# Mutating an antibody Fv against the ribosome-associated translation inhibitor RaiA

This site on the ribosome-associated translation inhibitor RaiA, from a Calditrichota bacterium, posed a problem of mixed chemistry. Its strands and loops presented aromatic rings among acidic and basic side chains, so a binder had to cover nonpolar surface while accommodating charges of both signs. All structures and binding outcomes described here came from computation, and none was measured.

Target sequence: MQMTITARHFTLKDELKAYIEPKAAKLRRYYDGIIDMEIVLGWEKASRYTEFRINVHNKQIVIKESAEEIRKSFDLALGKAQRQIKRYKDKNGQIDKVDKRNITIPETSDQDIFEE

Starting Fv: VH: QVQLPESGPRLVKPSETLSLTCSVSGESISNGDYMWTWIRQHPGKGLEWIGNINYEEGPYYSPSLKTRLTISIDTSKNQFYLRLNSATAADTAVYYCARQGWLETDTGTPTAVIDVWGQGTTVTVSS VL: DIVMTQSPLSLPVTPGEPASISCRSSQSLLLLNRSNYLDWYLQKPGQSPQLLIYLASNRASGVPDRFSGSGSGTYFTLKISRVEAEDVGVYYCMQAYWIPYTFGQGTKVEIK

Computed backbone of the complex, before any changes:
Amino acid sequence: MQMTITARHFTLKDELKAYIEPKAAKLRRYYDGIIDMEIVLGWEKASRYTEFRINVHNKQIVIKESAEEIRKSFDLALGKAQRQIKRYKDKNGQIDKVDKRNITIPETSDQDIFEE
Amino acid sequence: QVQLPESGPRLVKPSETLSLTCSVSGESISNGDYMWTWIRQHPGKGLEWIGNINYEEGPYYSPSLKTRLTISIDTSKNQFYLRLNSATAADTAVYYCARQGWLETDTGTPTAVIDVWGQGTTVTVSS
Amino acid sequence: DIVMTQSPLSLPVTPGEPASISCRSSQSLLLLNRSNYLDWYLQKPGQSPQLLIYLASNRASGVPDRFSGSGSGTYFTLKISRVEAEDVGVYYCMQAYWIPYTFGQGTKVEIK
């Protein structure tokens, strides 16, 4: 799974990147058919936001959440992304599950246990 | 109306610190919507963004100057500052303070632009 | 850092004729397949720069409609449909995609 993180109007420090990357990568626990994702972090006036653009087979899932702090906006966006990926999986699950069982994604163990 | 006069010494010796003040009028520097910005222009050359500061976040610096650069705010004086250590002839430029503000867009997401510029002050680094 | 490259660097013009300035970026300025974070500034002689175009194609308030911006991704163009004497100065493109924000070298427009 390819992931890009863009920080706009601020410098993305290693601490925040280390928080974001593993948590976003866990979205694959809910659906291993995720092709790639783009994560944009930024601010707009007083608001801080996180926007996900997640590419799956034949669809793009877009989530944007705002909060007073960037990490809170990311947590909100991540939660919404999890719910929408689960919803997509449930609608497309049998065909996608069969296809996705044969796909190797180098960044995730086949034996991971989902915690959420 | 927002005005951003720059002030400070016009001549700086090599290896010394270049220090400038931007006095903000017509707007509070404590407004969290704005990024208070330094931009410079070398004689006969282009514009270079140096860095900015927001009341609630930053400062943020150009990587090429980061090790020598400090930008700070004094809310009681409604001013922000540029401090550039170890000056060289390459730091000779017109220095602008500026405001990065927000414009509404068709998508509903505001975009940040440099919407107010100071008049500029020339600083020469020479022995 | 995103490198911005303008062409031409000097543009002598005849009033009444069109002019065009190009700007290339070392990476795409199109965010989320939605907006191009490319702005244009004009610095008239003896003045501070002023915003001309934002998001590649939107004219700032008070900018005459003879100015237009276009382009996407890594290639952008500013056009003046009929140059006037007051349009002389140095034109800069700037990427507003992420910090450090970076400018092109500038294009000096002057009357020949």

Numbering ran sequentially along each chain. Binder residues are marked VH or VL, and unmarked residues belong to RaiA. Each design was compared with the baseline, the best design up to that point.

## VH A112G and VL Y101M

Combining VH A112G with VL Y101M was predicted to be severely damaging. In the baseline, VL Tyr101 hydrogen-bonded to His9, which VH Ala112 only grazed. Methionine lacks the tyrosine hydroxyl, and glycine may have loosened CDR-H3. No reliable binding mode emerged, and the two effects could not be separated.

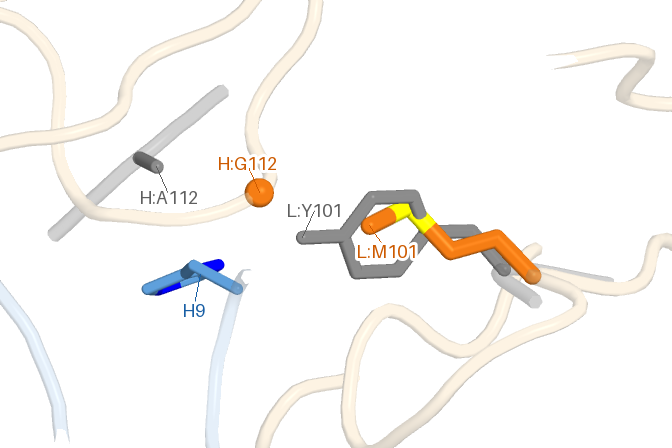
VL Y101M and VH A112G are overlaid on the baseline pose near His9, with old side chains gray, new ones orange and target residues blue. Each close-up shows one of several predicted models, with close polar atoms joined by dashes; only those that persist from model to model count as bonds in the text.

## VH E104D

With VH E104D, predicted affinity decreased sharply. The CDR-H3 glutamate had formed a salt bridge with Lys45, whereas the variant could not be placed with confidence. Aspartate keeps the charge but is one methylene shorter, suggesting that reach mattered. This mutation was discarded, like the preceding pair.

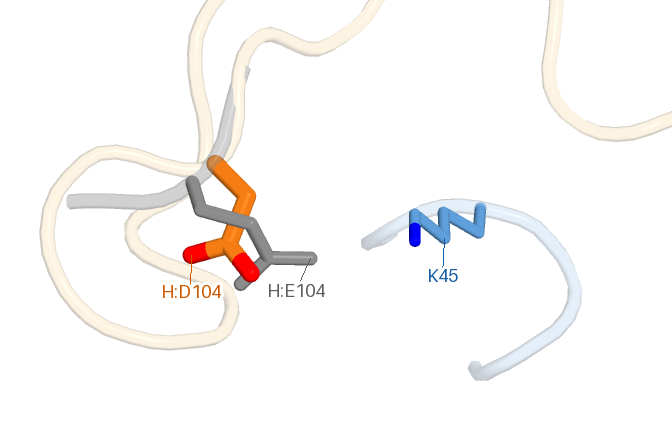
VH E104D is superimposed on the baseline pose beside Lys45.

## VL R34K and VL I99L

VL R34K together with VL I99L was computed to be highly unfavorable. VL Arg34 had paired with Glu51, close to the like-charged Arg53, while VL Ile99 lay against Phe10 and Thr11. Both mutations preserved chemical class but altered geometry. The resulting pose was uncertain, and this design alone could implicate neither.

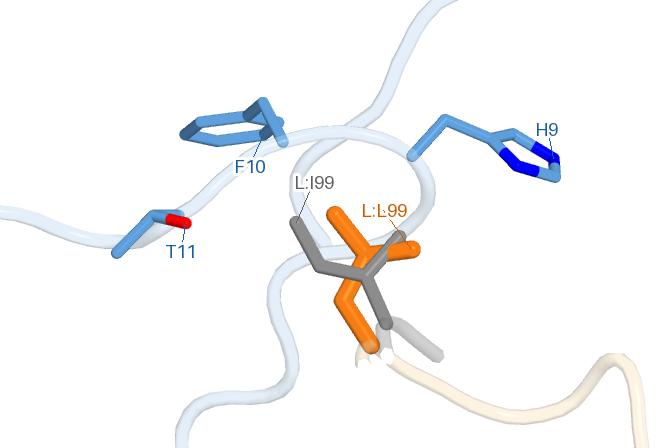
VL I99L is overlaid on the baseline pose with His9, Phe10 and Thr11.

## VL A96Y and VL I99W

The CDR-L3 pair VL A96Y and VL I99W was predicted to destabilize the complex greatly. The backbone of VL Ala96 had hydrogen-bonded to Arg8, near the contact of VL Ile99 with Phe10 and Thr11. Two large rings may have crowded this region, although no dependable structure was available to show it.

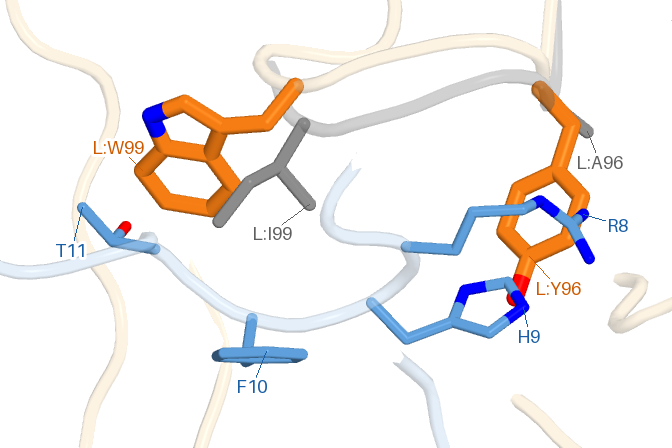
VL I99W and VL A96Y are laid onto the baseline pose alongside Arg8, His9, Phe10 and Thr11.

## VL L31N

VL L31N caused a large decrease in predicted affinity. This CDR-L1 leucine had rested on Thr6, Arg8 and Val40. Asparagine is similar in size but polar, and burying its amide against valine would probably be costly. The variant had no well-defined pose.

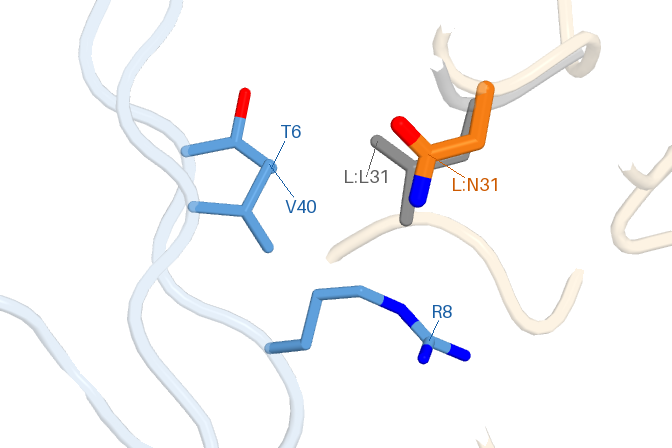
VL L31N is shown on the baseline pose against Thr6, Arg8 and Val40.

## VH E57G and VL Y97P

VH E57G with VL Y97P was predicted to be very damaging. VH Glu57 had contacted Trp43 and formed a salt bridge with Arg48, neither of which a glycine could supply through a side chain. VL Tyr97 had covered Thr6 and made a backbone hydrogen bond to Arg8, an arrangement that proline might distort. Either change could explain the loss of a credible pose, and the starting Fv remained the baseline.

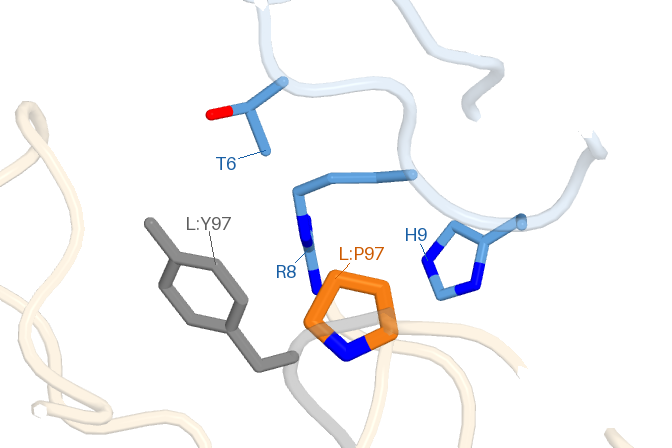
VL Y97P is superimposed on the baseline pose near Thr6, Arg8 and His9.

## VH Y60F and VL A96N

The combination of VH Y60F and VL A96N was predicted to be advantageous and became the baseline. In CDR-H2, VH Phe60 retained the tyrosine's contacts with Phe10 and Thr11 and added Trp43. VL Asn96 preserved the backbone hydrogen bond to Arg8, and VL Tyr101 gained packing against His9. Removing the hydroxyl may have suited the aromatic surroundings, but neither mutation was tested alone.

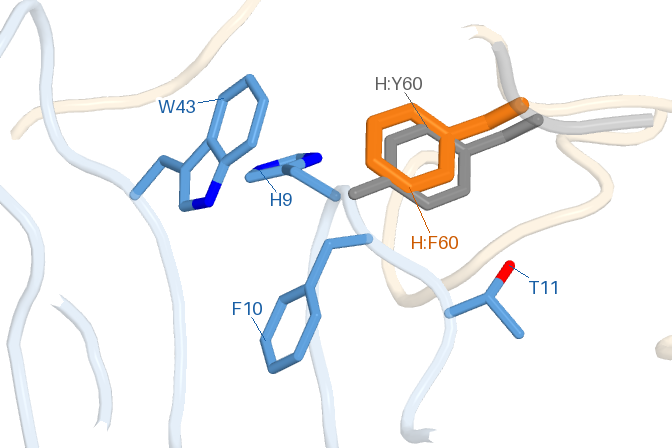
VH Y60F is shown with His9, Phe10, Thr11 and Trp43.

## VH D33S and VH M35Q

Predicted affinity increased with VH D33S and VH M35Q, and both were carried forward. In CDR-H1, VH Ser33 still touched Lys45 but lost the aspartate's hydrogen bond to the Ala46 backbone. VH Gln35 lay against Trp43, as methionine had. These contacts did not explain the gain, though they suggested that the Ala46 bond was dispensable.

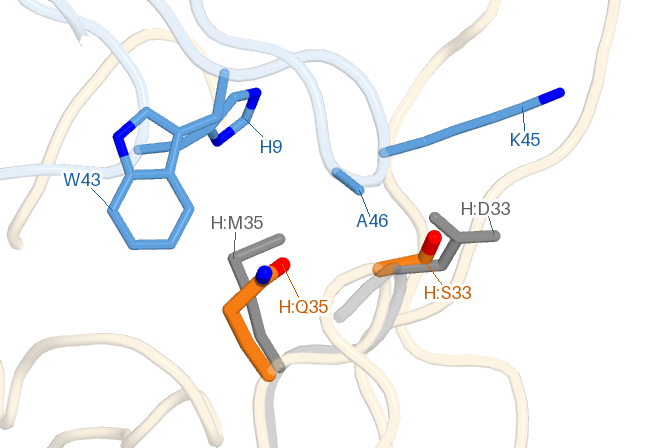
VH D33S and VH M35Q are shown with His9, Trp43, Lys45 and Ala46.

## VL R34Q

VL R34Q was computed to be strongly unfavorable and was dropped. Neutral glutamine could not reproduce the salt bridge to Glu51, and the pose became unreliable. Since the earlier lysine design had also fared poorly, the length and guanidinium geometry of arginine may have mattered along with its charge.

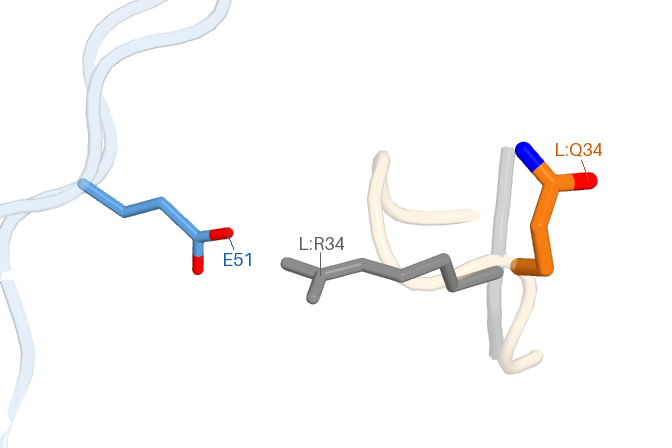
VL R34Q is overlaid on the baseline pose beside Glu51.

## VL I99L

On its own, VL I99L was predicted to stabilize the complex, and it joined the baseline. VL Ile99 by then contacted His9 and Phe10, and leucine kept both partners, while VL Leu31 regained contact with Thr6. Moving the side-chain branch outward may have improved the fit. This result pointed to VL R34K as the likelier liability in the earlier pair, although the baseline had since changed.

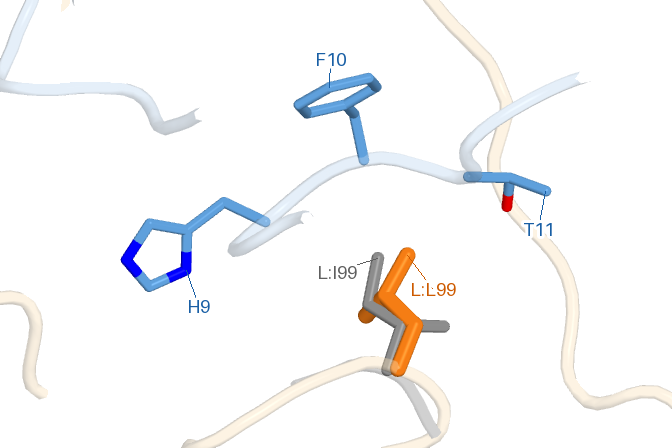
VL I99L is shown next to His9, Phe10 and Thr11.

## VH E57S

Predicted affinity decreased steeply with VH E57S, which was not retained. Serine is too short and uncharged to replace the glutamate's packing on Trp43 and its salt bridge with Arg48. No trustworthy pose resulted. As with the glycine design, the outcome suggested a need for a long acidic side chain here.

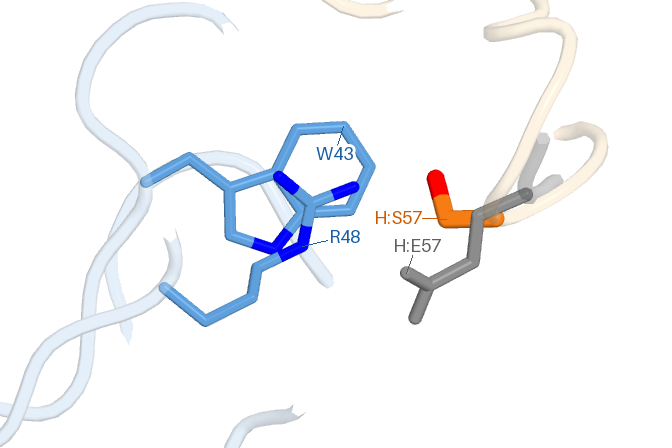
VH E57S is laid onto the baseline pose with Trp43 and Arg48.

## VH W102E and VL L32R

VH W102E paired with VL L32R was predicted to destabilize the complex severely. VH Trp102 had spanned Trp43, Glu44 and Lys45. VL Leu32 had touched Glu38, Val40, Glu51 and Arg53, with its backbone hydrogen-bonded to the last. Both mutations put charges in place of nonpolar packing surfaces, each near a like charge on RaiA. Either might have caused the ill-defined pose, and neither was kept.

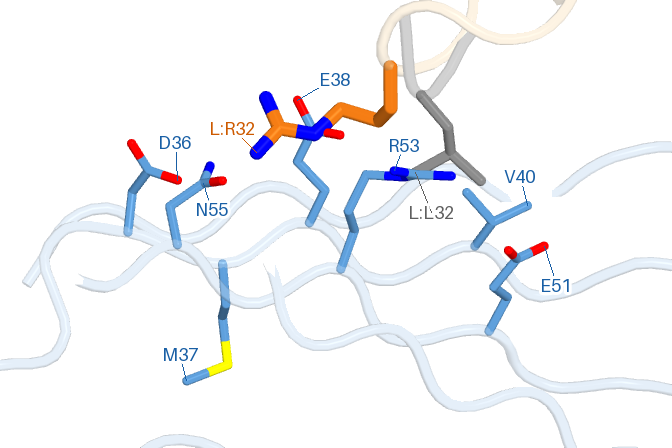
VL L32R is superimposed on the baseline pose among Asp36, Met37, Glu38, Val40, Glu51, Arg53 and Asn55.

## VH P110I and VL L31K

VH P110I with VL L31K was computed to be very unfavorable, leaving the baseline unchanged. VH Pro110 had lain against Glu44 and Lys45, and its ring may have stiffened CDR-H3. Lysine at VL position 31 would bring a positive charge toward Arg8 and Val40, echoing the polarity problem inferred for asparagine. The pose was unresolved, as was each mutation's share of the loss.

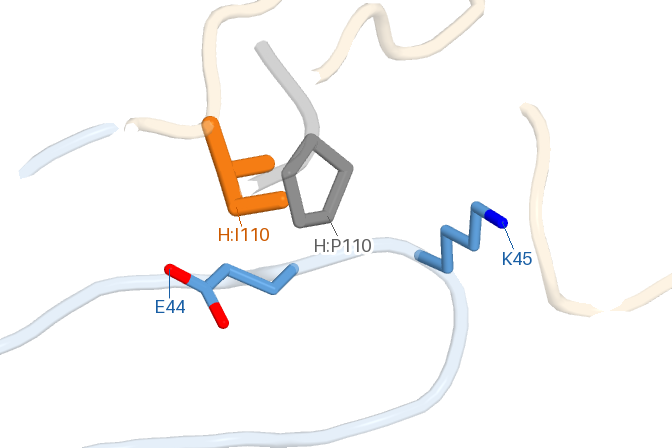
VH P110I is overlaid on the baseline pose near Glu44 and Lys45.

## VH F60Y and VH W102E

The reversion VH F60Y, combined with VH W102E, was predicted to be highly damaging and was set aside. Both original rings had contacted Trp43, and the variant yielded no convincing pose. Tyrosine had been compatible with the modelled starting complex, whereas both VH W102E designs fared badly. Losing the tryptophan was therefore the more probable cause.

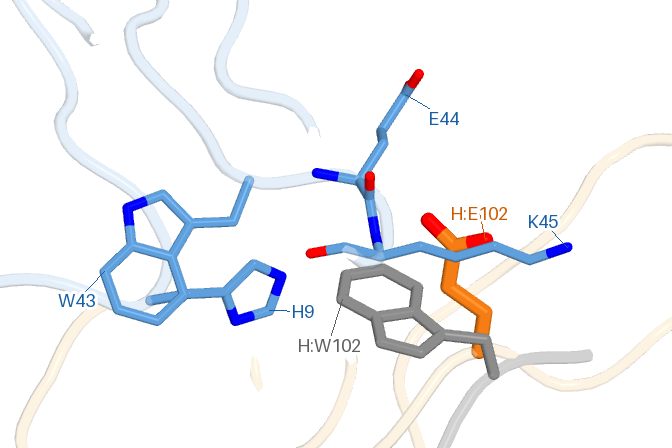
VH W102E is shown on the baseline pose with His9, Trp43, Glu44 and Lys45.

## The resulting Fv

The best design carried VH D33S, M35Q and Y60F with VL A96N and I99L. Its interface was modelled with confidence, and its predicted affinity was far above that of the starting Fv.

Final sequence: VH: QVQLPESGPRLVKPSETLSLTCSVSGESISNGSYQWTWIRQHPGKGLEWIGNINYEEGPFYSPSLKTRLTISIDTSKNQFYLRLNSATAADTAVYYCARQGWLETDTGTPTAVIDVWGQGTTVTVSS VL: DIVMTQSPLSLPVTPGEPASISCRSSQSLLLLNRSNYLDWYLQKPGQSPQLLIYLASNRASGVPDRFSGSGSGTYFTLKISRVEAEDVGVYYCMQNYWLPYTFGQGTKVEIK

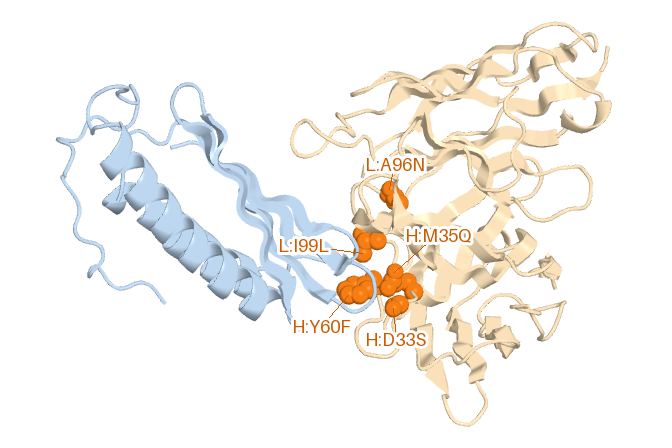
The final complex is shown with RaiA pale blue, the Fv pale orange and side chains differing from the start as orange spheres.

## What the predictions favored at this site

The predictions favored long charged side chains at the salt bridges: VH Glu57 for Arg48, VH Glu104 for Lys45 and VL Arg34 for Glu51. They also favored leucine at VL 31, against Thr6, Arg8 and Val40, and at VL 99, against His9 and Phe10.

Evidence from paired mutations was less direct. It supported VH Phe60 and VH Trp102 around Trp43, with neutral polar VH Ser33 and VH Gln35 nearby. It was also consistent with retaining VH Pro110, VL Leu32, the hydrogen bond from VL Tyr101 to His9, and the backbone bonds from VL Asn96 and VL Tyr97 to Arg8.

The changes to avoid, according to these predictions, were shortening or neutralizing the salt-bridge partners, making VL 31 polar, replacing VH Trp102 with an acid, and placing large aromatic rings at VL 96 and 99 together.